Scientist: The target is a bacterial Xcc1710-like domain-containing protein, possibly just one domain of it, and the binder is a nanobody. Where does it sit on the target, given these sequences?

Target: MKLHADRAEGVNVIHACEPGSVSVNGVAYTHSILIPPTGPVQPWEPAALADLTEAHFAPLVAARPEVVVFGSGTTLRFPPPAVLRELMGARIGVESMDTAAACRTFNILVGEGRQVWAALLIGR

Starting nanobody: QLQLVESGGGLVQAGGSLRLSCTASGSTLFMGWFRQGPGKEREFVAVIYLRFDSTYYVDSVKGRFTISRDNAKNTLYLQMNSLKSEDTAVYYCAAKDSIGSLDFYWGKGTRVTVSS

The predicted pose of the binder on its target:
């Protein structure tokens, strides 16, 4: 599925989201990624929800986004509250959805000028 | 702030049907049903994100349960068909009123008991 969004200058845009692959600014990623509103896409270690630890969210705590849009893979699964503890302590909200929906949501929010990060599980 | 009132729980025989309702006191971005069975952790059952055109079901209820919403009444429904004893739980309505909210608002729950 191809995603189309008007690109605000300097912001990341997700151009396609397929099972196992997400394209950001024309570059395809087949592994999990963190997508800031601007700047380089970052690799993200976990391949599946069961792999998540609190440490995996440390980059997001450090980045201090307004909101994290979490893509849990092909279906919606909620991260355990324990892995989100530091995000919640820093008052950073997390919206959980399947990865395809997270891609669409990221484009909408970043297009509105929100300080959104996407945390996408890709691979399963 | 946001208040959620569930109704529709009860005792039903296996194979039967039941419809749960949840009325919210204000605008919602997200609404859903979660359940907690005896001795188990709370799990999601079905959720809907209104703004992002996304509806989800836990695998164990796909094809049997249908989530829906009446926007005019600000009411969420869960139609539960082909009920199994494993569906016995307290069912909780949950909602968020904005993107990035830290916590869900929760109803008090409505009990569903499925007898054989």
């Amino acid at each position: 599925m191809k995603l189309h969004a008007d690109r605000a200058e300097g912001v990341n845009v997700i151009h396609a989201c397929e099972p196992g692959s997400v394209s950001v600014n024309g570059v395809a990623y087949t592994h999990s990624i963190l997508i800031p509103p601007t700047g380089p896409v970052q690799p993200w270690e976990p391949a599946a929800l069961a792999d998540l630890t609190e440490a995996h969210f440390a980059p997001l705590v450090a980045a201090r986004p307004e909101v994290v849009v979490f893509g849990s893979g092909t279906t919606l699964r909620f991260p355990p509250p324990a892995v989100l503890r530091e995000l919640m302590g820093a008052r950073i909200g997390v919206e959980s959805m399947d990865t395809a929906a997270a891609c669409r949501t990221f484009n909408i929010l970043v297009g509105e000028g929100r300080q959104v990060w996407a945390a996408l599980l890709i691979g399963r | 702030q946001l208040q959620l009132v569930e109704s529709g729980g009860g005792l039903v025989q296996a194979g039967g049907s039941l419809r749960l309702s949840c009325t919210a006191s204000g605008s919602t971005l997200f609404m859903g049903w979660f359940r907690q069975g005896p001795g188990k952790e709370r799990e999601f059952v079905a959720v809907i994100y209104l703004r992002f055109d996304s509806t989800y079901y836990v695998d164990s209820v796909k094809g049997r349960f249908t989530i829906s919403r009446d926007n005019a009444k600000n009411t969420l429904y869960l139609q539960m068909n082909s009920l199994k004893s494993e569906d016995t739980a307290v069912y909780y309505c949950a909602a968020k009123d904005s993107i990035g909210s830290l916590d869900f608002y929760w109803g008090k729950g409505t009990r569903v008991t499925v007898s054989s």

Colleague: The site runs across a target strand carrying Glu95 and Met97, a helix carrying Thr105, Ile108 and Glu112, and loop residues such as Leu76, Phe78 and Asp98. Numbering is sequential along each chain, not an antibody scheme. Every structure and outcome here comes from computational prediction, with nothing measured in a lab.

Scientist: Each mutant is built on the running best and compared with it, beginning with the starting nanobody. What does p.Tyr56Leu do?

Colleague: Predicted affinity falls sharply. Binder Tyr56, just past CDR2, the second binding loop, lies against target Leu76, Met97 and Asp98 and hydrogen-bonds to both the side chain and backbone of Asp98. The mutant has no reliable placement. Leucine lacks the ring and hydroxyl, so hydrophobicity alone seems insufficient here.

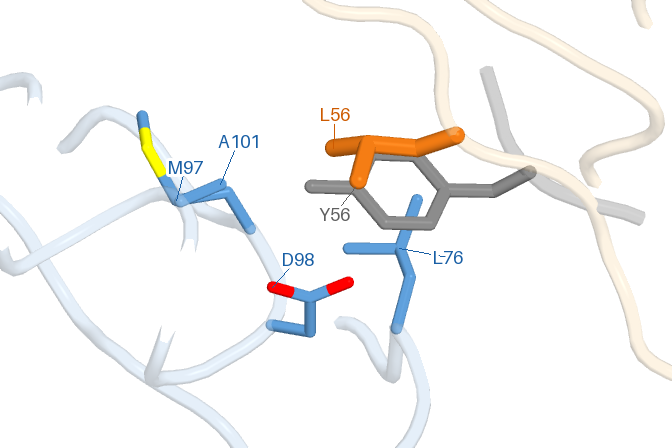
The p.Tyr56Leu substitution, with the old side chain gray, the new one orange, and target Leu76, Met97, Asp98 and Ala101 blue. Here and below, any dashes link polar atoms that lie close in one sampled model; a bond that most other predictions lack is treated as absent in the text.

Scientist: What about p.Arg51Trp with p.Phe52Asn, in CDR2?

Colleague: That brings a large fall in predicted affinity. Binder Arg51 forms a salt bridge with target Glu112, while binder Phe52 rests on Thr105 and Ile108 of the same target helix. Tryptophan removes the charge and asparagine the hydrophobic ring. Either could matter, and the mutant's position is too uncertain to tell.

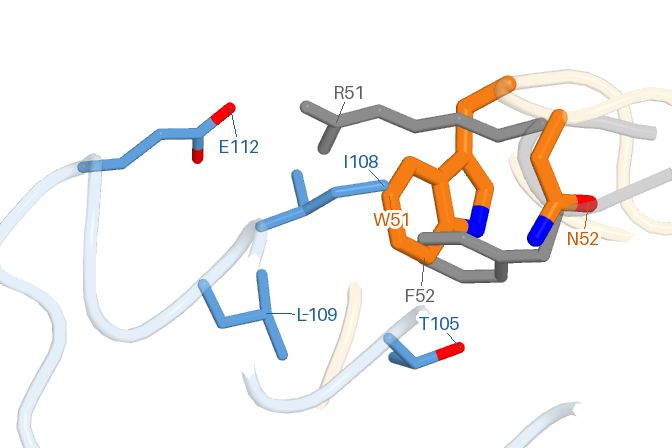
The p.Arg51Trp and p.Phe52Asn substitutions beside target Thr105, Ile108, Leu109 and Glu112.

Scientist: And p.Phe30Pro in CDR1, with p.Leu102Ile in CDR3?

Colleague: Predicted affinity falls a long way. Binder Phe30 only grazes target Phe78, and binder Leu102 lies against target Arg91 and Ile92. Proline could reshape the first loop, or isoleucine's branching near the backbone could spoil the packing, but no dependable complex emerges to distinguish them.

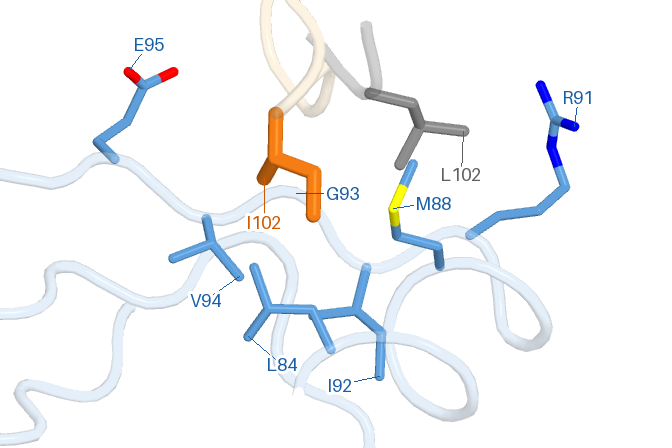
The p.Leu102Ile substitution, overlaid on the earlier design's pose, near target Met88, Arg91 and Ile92.

Scientist: How does p.Gly100Ser with p.Asp103Asn fare?

Colleague: It falls far below the running best in predicted affinity. In CDR3, the backbone of binder Gly100 hydrogen-bonds to target Glu95, while binder Asp103 hardly reaches target Met88. The mutant adds a side chain and removes a charge at once, and its contacts are uncertain, so this pair cannot assign the cause.

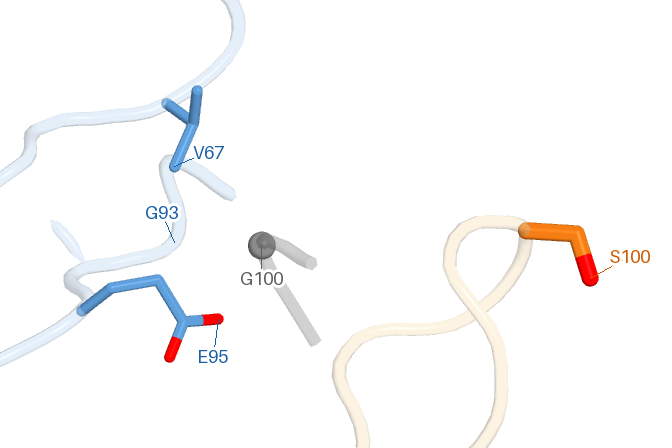
The p.Gly100Ser substitution, superimposed on the earlier design's pose, with target Val67, Gly93 and Glu95.

Scientist: What happens with p.Phe52Glu and p.Lys96Asn?

Colleague: Predicted affinity falls steeply. Binder Lys96, in CDR3, makes a salt bridge with target Glu95 and a hydrogen bond to the backbone of target Val94. Asparagine is shorter and neutral, while glutamate puts a charge where binder Phe52 covers the target helix. Both look costly, though the mutant cannot be placed reliably.

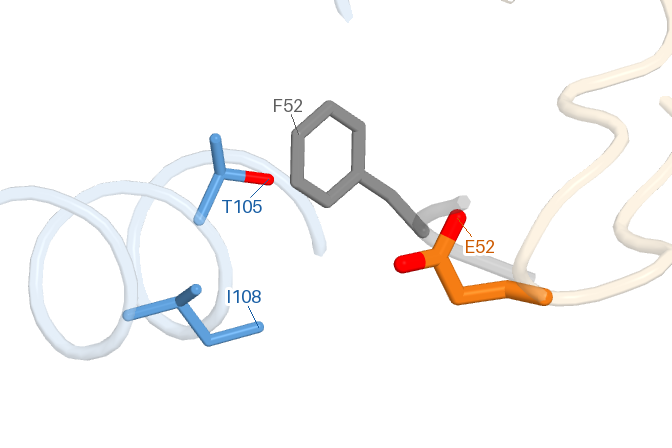
The p.Phe52Glu substitution, set on the earlier design's pose, beside target Thr105 and Ile108.

Scientist: Suppose the pair is p.Phe52Leu and p.Phe104Val?

Colleague: The fall in predicted affinity is large, with no clear binding arrangement. Leucine may cover target Thr105 and Ile108 less well than a flat ring. Binder Phe104 only brushes target Phe78, but it might support the shape of CDR3, so either substitution could be responsible.

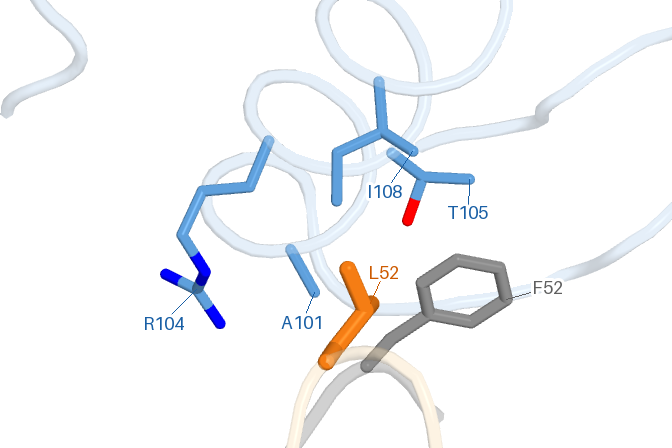
The p.Phe52Leu substitution with target Ala101, Arg104, Thr105 and Ile108.

Scientist: What comes of p.Ile99Leu with p.Leu102Ser, both in CDR3?

Colleague: Together they make predicted affinity fall heavily. Binder Ile99 sits against target Glu95 and Leu109, and binder Leu102 against target Arg91 and Ile92. The new contacts are unresolved. Serine gives up hydrophobic bulk that the other substitution preserves, making it the likelier cause, but that is an inference.

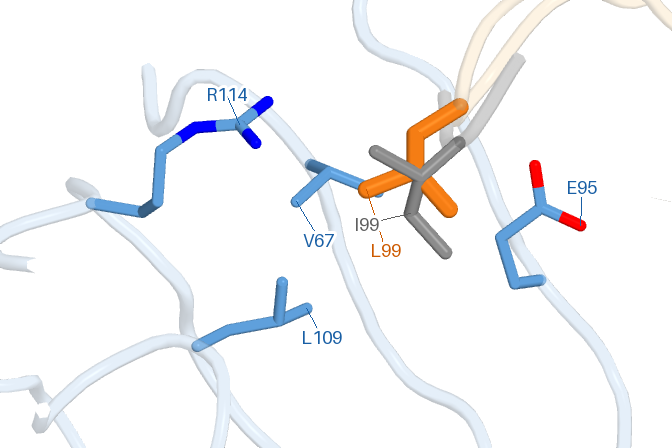
The p.Ile99Leu substitution among target Val67, Glu95, Leu109 and Arg114.

Scientist: And p.Gly100Ser on its own?

Colleague: Predicted affinity falls sharply, so this substitution needs no partner to do harm. The backbone hydrogen bond to target Glu95 gives way to an uncertain placement. Glycine fits tight spaces and adopts backbone angles that other residues resist, and either property might let this loop approach the target strand.

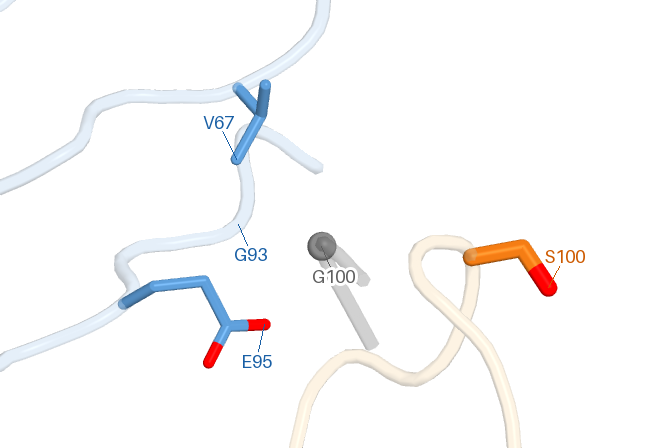
The p.Gly100Ser substitution, mapped onto the earlier design's pose, near target Val67, Gly93 and Glu95.

Scientist: What is the effect of p.Tyr56Arg?

Colleague: A large fall in predicted affinity. Arginine could in principle pair with target Asp98, yet no convincing complex appears. Taken with the leucine mutant, this suggests the site prefers tyrosine's combination of a ring against target Leu76 and Met97 and hydrogen bonding to Asp98.

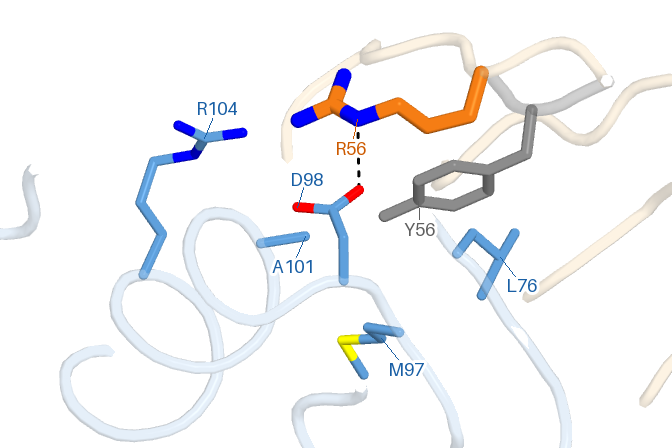
The p.Tyr56Arg substitution beside target Leu76, Met97, Asp98 and Arg104.

Scientist: How about p.Leu29Phe, in CDR1?

Colleague: Predicted affinity rises, and this mutant becomes the running best. Binder Leu29 has no consistent contact, whereas Phe29 lies against target Glu95, probably because the larger ring can reach it. Even a charged glutamate offers nonpolar carbons for packing. Elsewhere, binder Tyr49 gains packing against Glu95, binder Leu102 loses contact with target Ile92, and binder Arg51 comes near the similarly charged target Arg114.

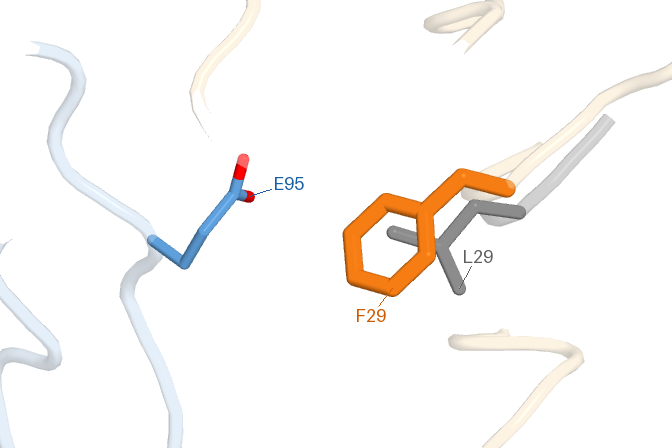
The p.Leu29Phe substitution next to target Glu95.

Scientist: With Phe29 carried forward, what does p.Phe29Arg do?

Colleague: Predicted affinity falls steeply. The ring that lies against target Glu95 is gone, and the nanobody has no dependable position. Arginine might seem a natural partner for glutamate, but this position appears to favor nonpolar packing over an opposite charge.

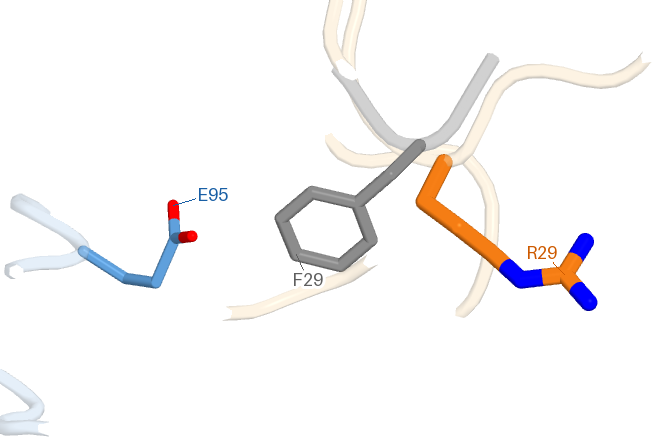
The p.Phe29Arg substitution next to target Glu95.

Scientist: What about p.Gly100Asn?

Colleague: It produces a large fall in predicted affinity. Whether the backbone hydrogen bond to target Glu95 survives is unclear, since the complex is poorly defined. Like serine, asparagine may crowd the target strand or strain the binder's loop.

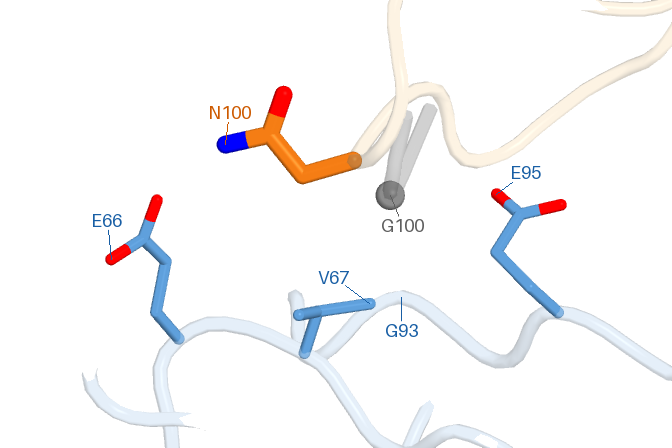
The p.Gly100Asn substitution with target Glu66, Val67, Gly93 and Glu95.

Scientist: And p.Gly100Ser combined with p.Leu102Ser?

Colleague: Predicted affinity falls far, leaving no trustworthy placement. In the running best, binder Leu102 rests on target Met88 and Arg91. This mutant removes that bulk along with the glycine that bonds to target Glu95. Replacing the glycine could account for the whole fall, so this says little about position 102.

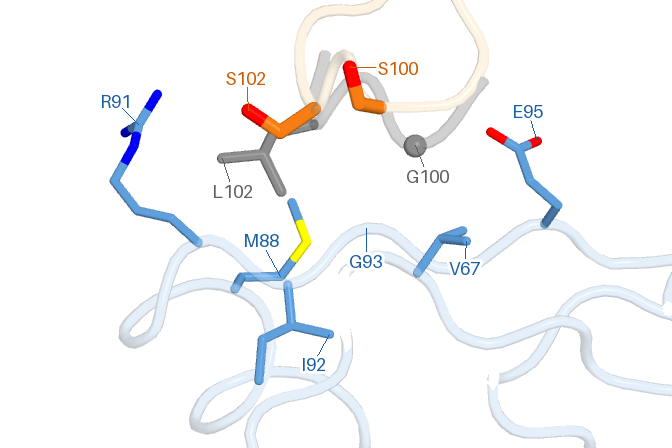
The p.Gly100Ser and p.Leu102Ser substitutions, overlaid on the earlier design's pose, near target Met88, Arg91, Ile92 and Glu95.

Scientist: How does p.Gly100Ser alone behave now that the binder has Phe29?

Colleague: Again predicted affinity falls sharply, and the contacts cannot be assigned. The extra packing from binder Phe29 on target Glu95 apparently cannot compensate for disturbing the glycine that bonds to the same residue.

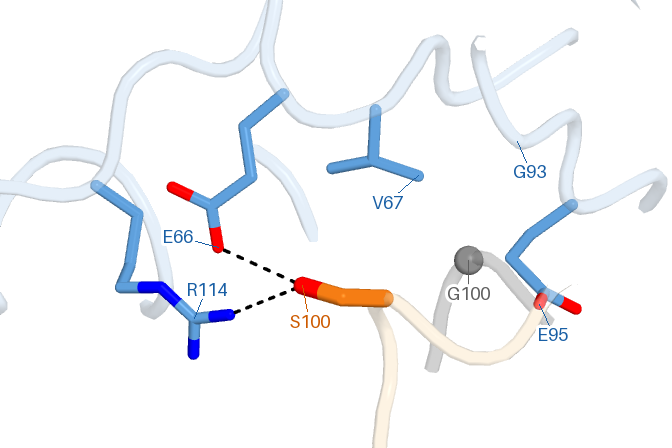
The p.Gly100Ser substitution among target Glu66, Val67, Gly93, Glu95 and Arg114.

Scientist: What does p.Tyr49Lys do, in CDR2?

Colleague: There is a steep fall in predicted affinity. Binder Tyr49 lies along target Glu95, Ser96 and Met97, hydrogen-bonding to Glu95 and the Ser96 backbone. Lysine offers a complementary charge but gives no settled complex, probably because a flexible chain cannot reproduce a broad ring with a precisely held hydroxyl.

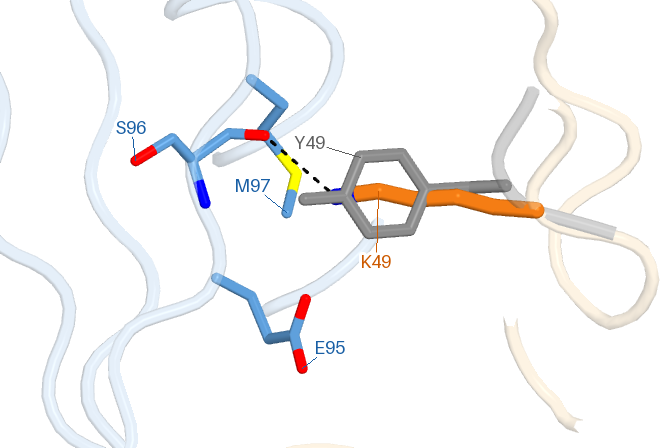
The p.Tyr49Lys substitution beside target Glu95, Ser96 and Met97.

Scientist: And p.Arg51Ser?

Colleague: Predicted affinity falls, though less drastically. The salt bridge to target Glu112 disappears, and serine makes no lasting contact. Binder Tyr49 also loses its hydrogen bond and packing with target Glu95, and binder Tyr56 its bond to the target Asp98 backbone, although binder Lys96 gains packing on Glu95. The salt bridge may therefore help align neighboring contacts.

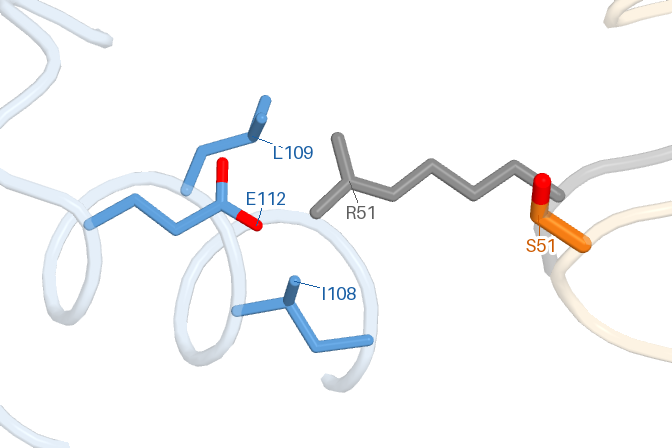
The p.Arg51Ser substitution near target Ile108, Leu109 and Glu112.

Scientist: What happens with p.Tyr49Asn and p.Phe52Tyr?

Colleague: Predicted affinity falls by a wide margin, and the mutant's placement is unreliable. Asparagine is probably too small to span target Glu95 to Met97, while tyrosine adds a hydroxyl that may fit poorly by target Thr105 and Ile108. Their effects cannot be separated.

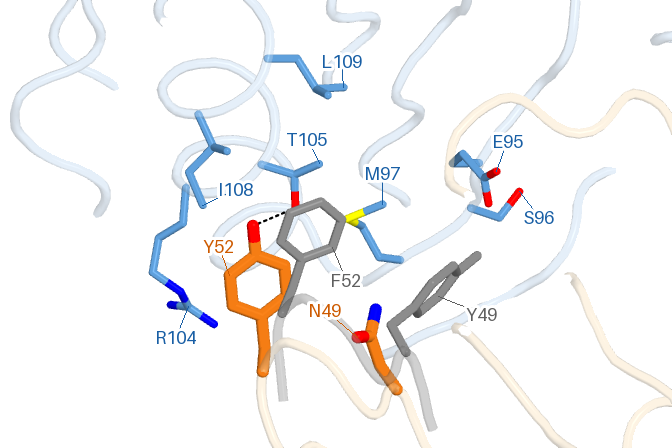
The p.Tyr49Asn and p.Phe52Tyr substitutions with target Glu95, Ser96, Met97, Thr105 and Ile108.

Scientist: How does p.Ile99Lys fare?

Colleague: Its predicted affinity falls heavily. Binder Ile99 presses against target Glu95 and Leu109, whereas the lysine mutant has no clear fit. Burying a charge beside Leu109, with target Arg114 nearby, may cost more than attraction to Glu95 returns.

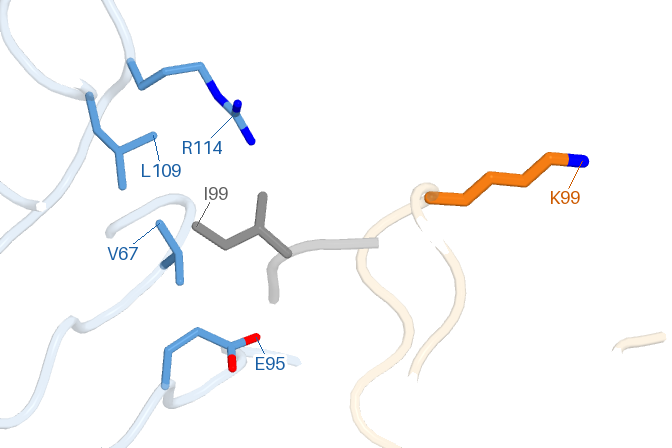
The p.Ile99Lys substitution, placed on the earlier design's pose, among target Val67, Glu95, Leu109 and Arg114.

Scientist: What about p.Ser54Trp with p.Ile99Leu?

Colleague: Predicted affinity rises greatly, making this the running best. In CDR2, binder Ser54 scarcely reaches target Ala101 and Arg104. Trp54 lies against both, plus target Met97, and hydrogen-bonds to target Thr105, as suits a large ring bearing an NH group. Binder Leu99 keeps the contacts with target Glu95 and Leu109 and adds Val67. Binder Phe30 also settles against target Phe78, and binder Leu102 regains target Ile92. The added packing plausibly explains the rise, but neither substitution can be credited alone.

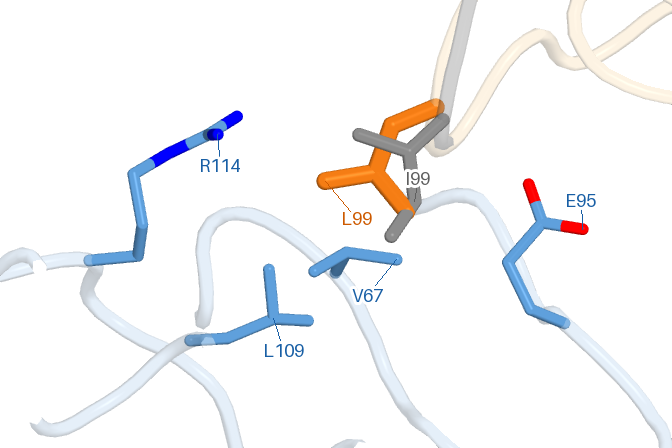
The p.Ile99Leu substitution beside target Val67, Glu95, Leu109 and Arg114.

Scientist: Which design is best overall?

Colleague: The one carrying p.Leu29Phe, p.Ser54Trp and p.Ile99Leu. Its predicted affinity is far above the starting nanobody's, and its interface is modelled with moderate confidence.

Final nanobody: QLQLVESGGGLVQAGGSLRLSCTASGSTFFMGWFRQGPGKEREFVAVIYLRFDWTYYVDSVKGRFTISRDNAKNTLYLQMNSLKSEDTAVYYCAAKDSLGSLDFYWGKGTRVTVSS

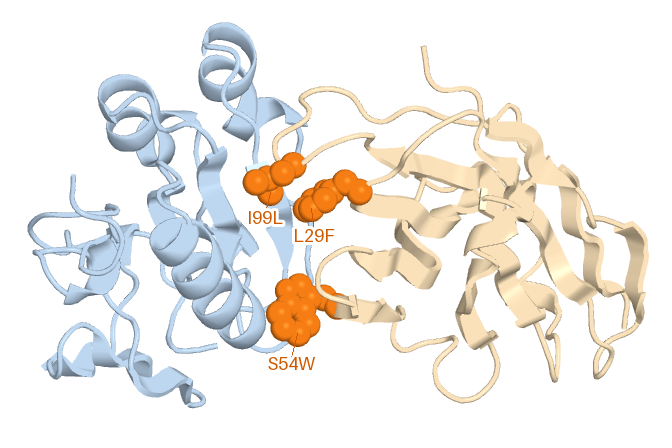
The whole final complex, with the target pale blue, the binder pale orange, and side chains that differ from the start as orange spheres.

Scientist: So what does this target want from a binder?

Colleague: The predictions favor surrounding target Glu95 with binder residues that pack or hydrogen-bond: an aromatic ring at 29, tyrosine at 49, a branched hydrophobic side chain at 99 and glycine at 100, with Lys96 supplying the salt bridge. They also favor binder Tyr56 against target Leu76, Met97 and Asp98.

Along the target helix, the best design uses binder Arg51 to pair with Glu112, and Phe52 and Trp54 for aromatic packing. Binder Phe30, Phe34 and Phe44 gather around target Phe78, and binder Leu102 covers target Met88, Arg91 and Ile92. The evidence is weaker at binder positions 30, 52, 54, 96 and 102, which change only in pairs, and 34 and 44 are never varied.

The predictions argue against any of the tested side chains at binder position 100, against replacing Tyr49 or Tyr56, and against shortening Arg51. They also discourage adding positive charge simply because a target acid is close: at binder positions 29, 49, 56 and 99, trading a packing side chain for lysine or arginine makes predicted affinity fall sharply.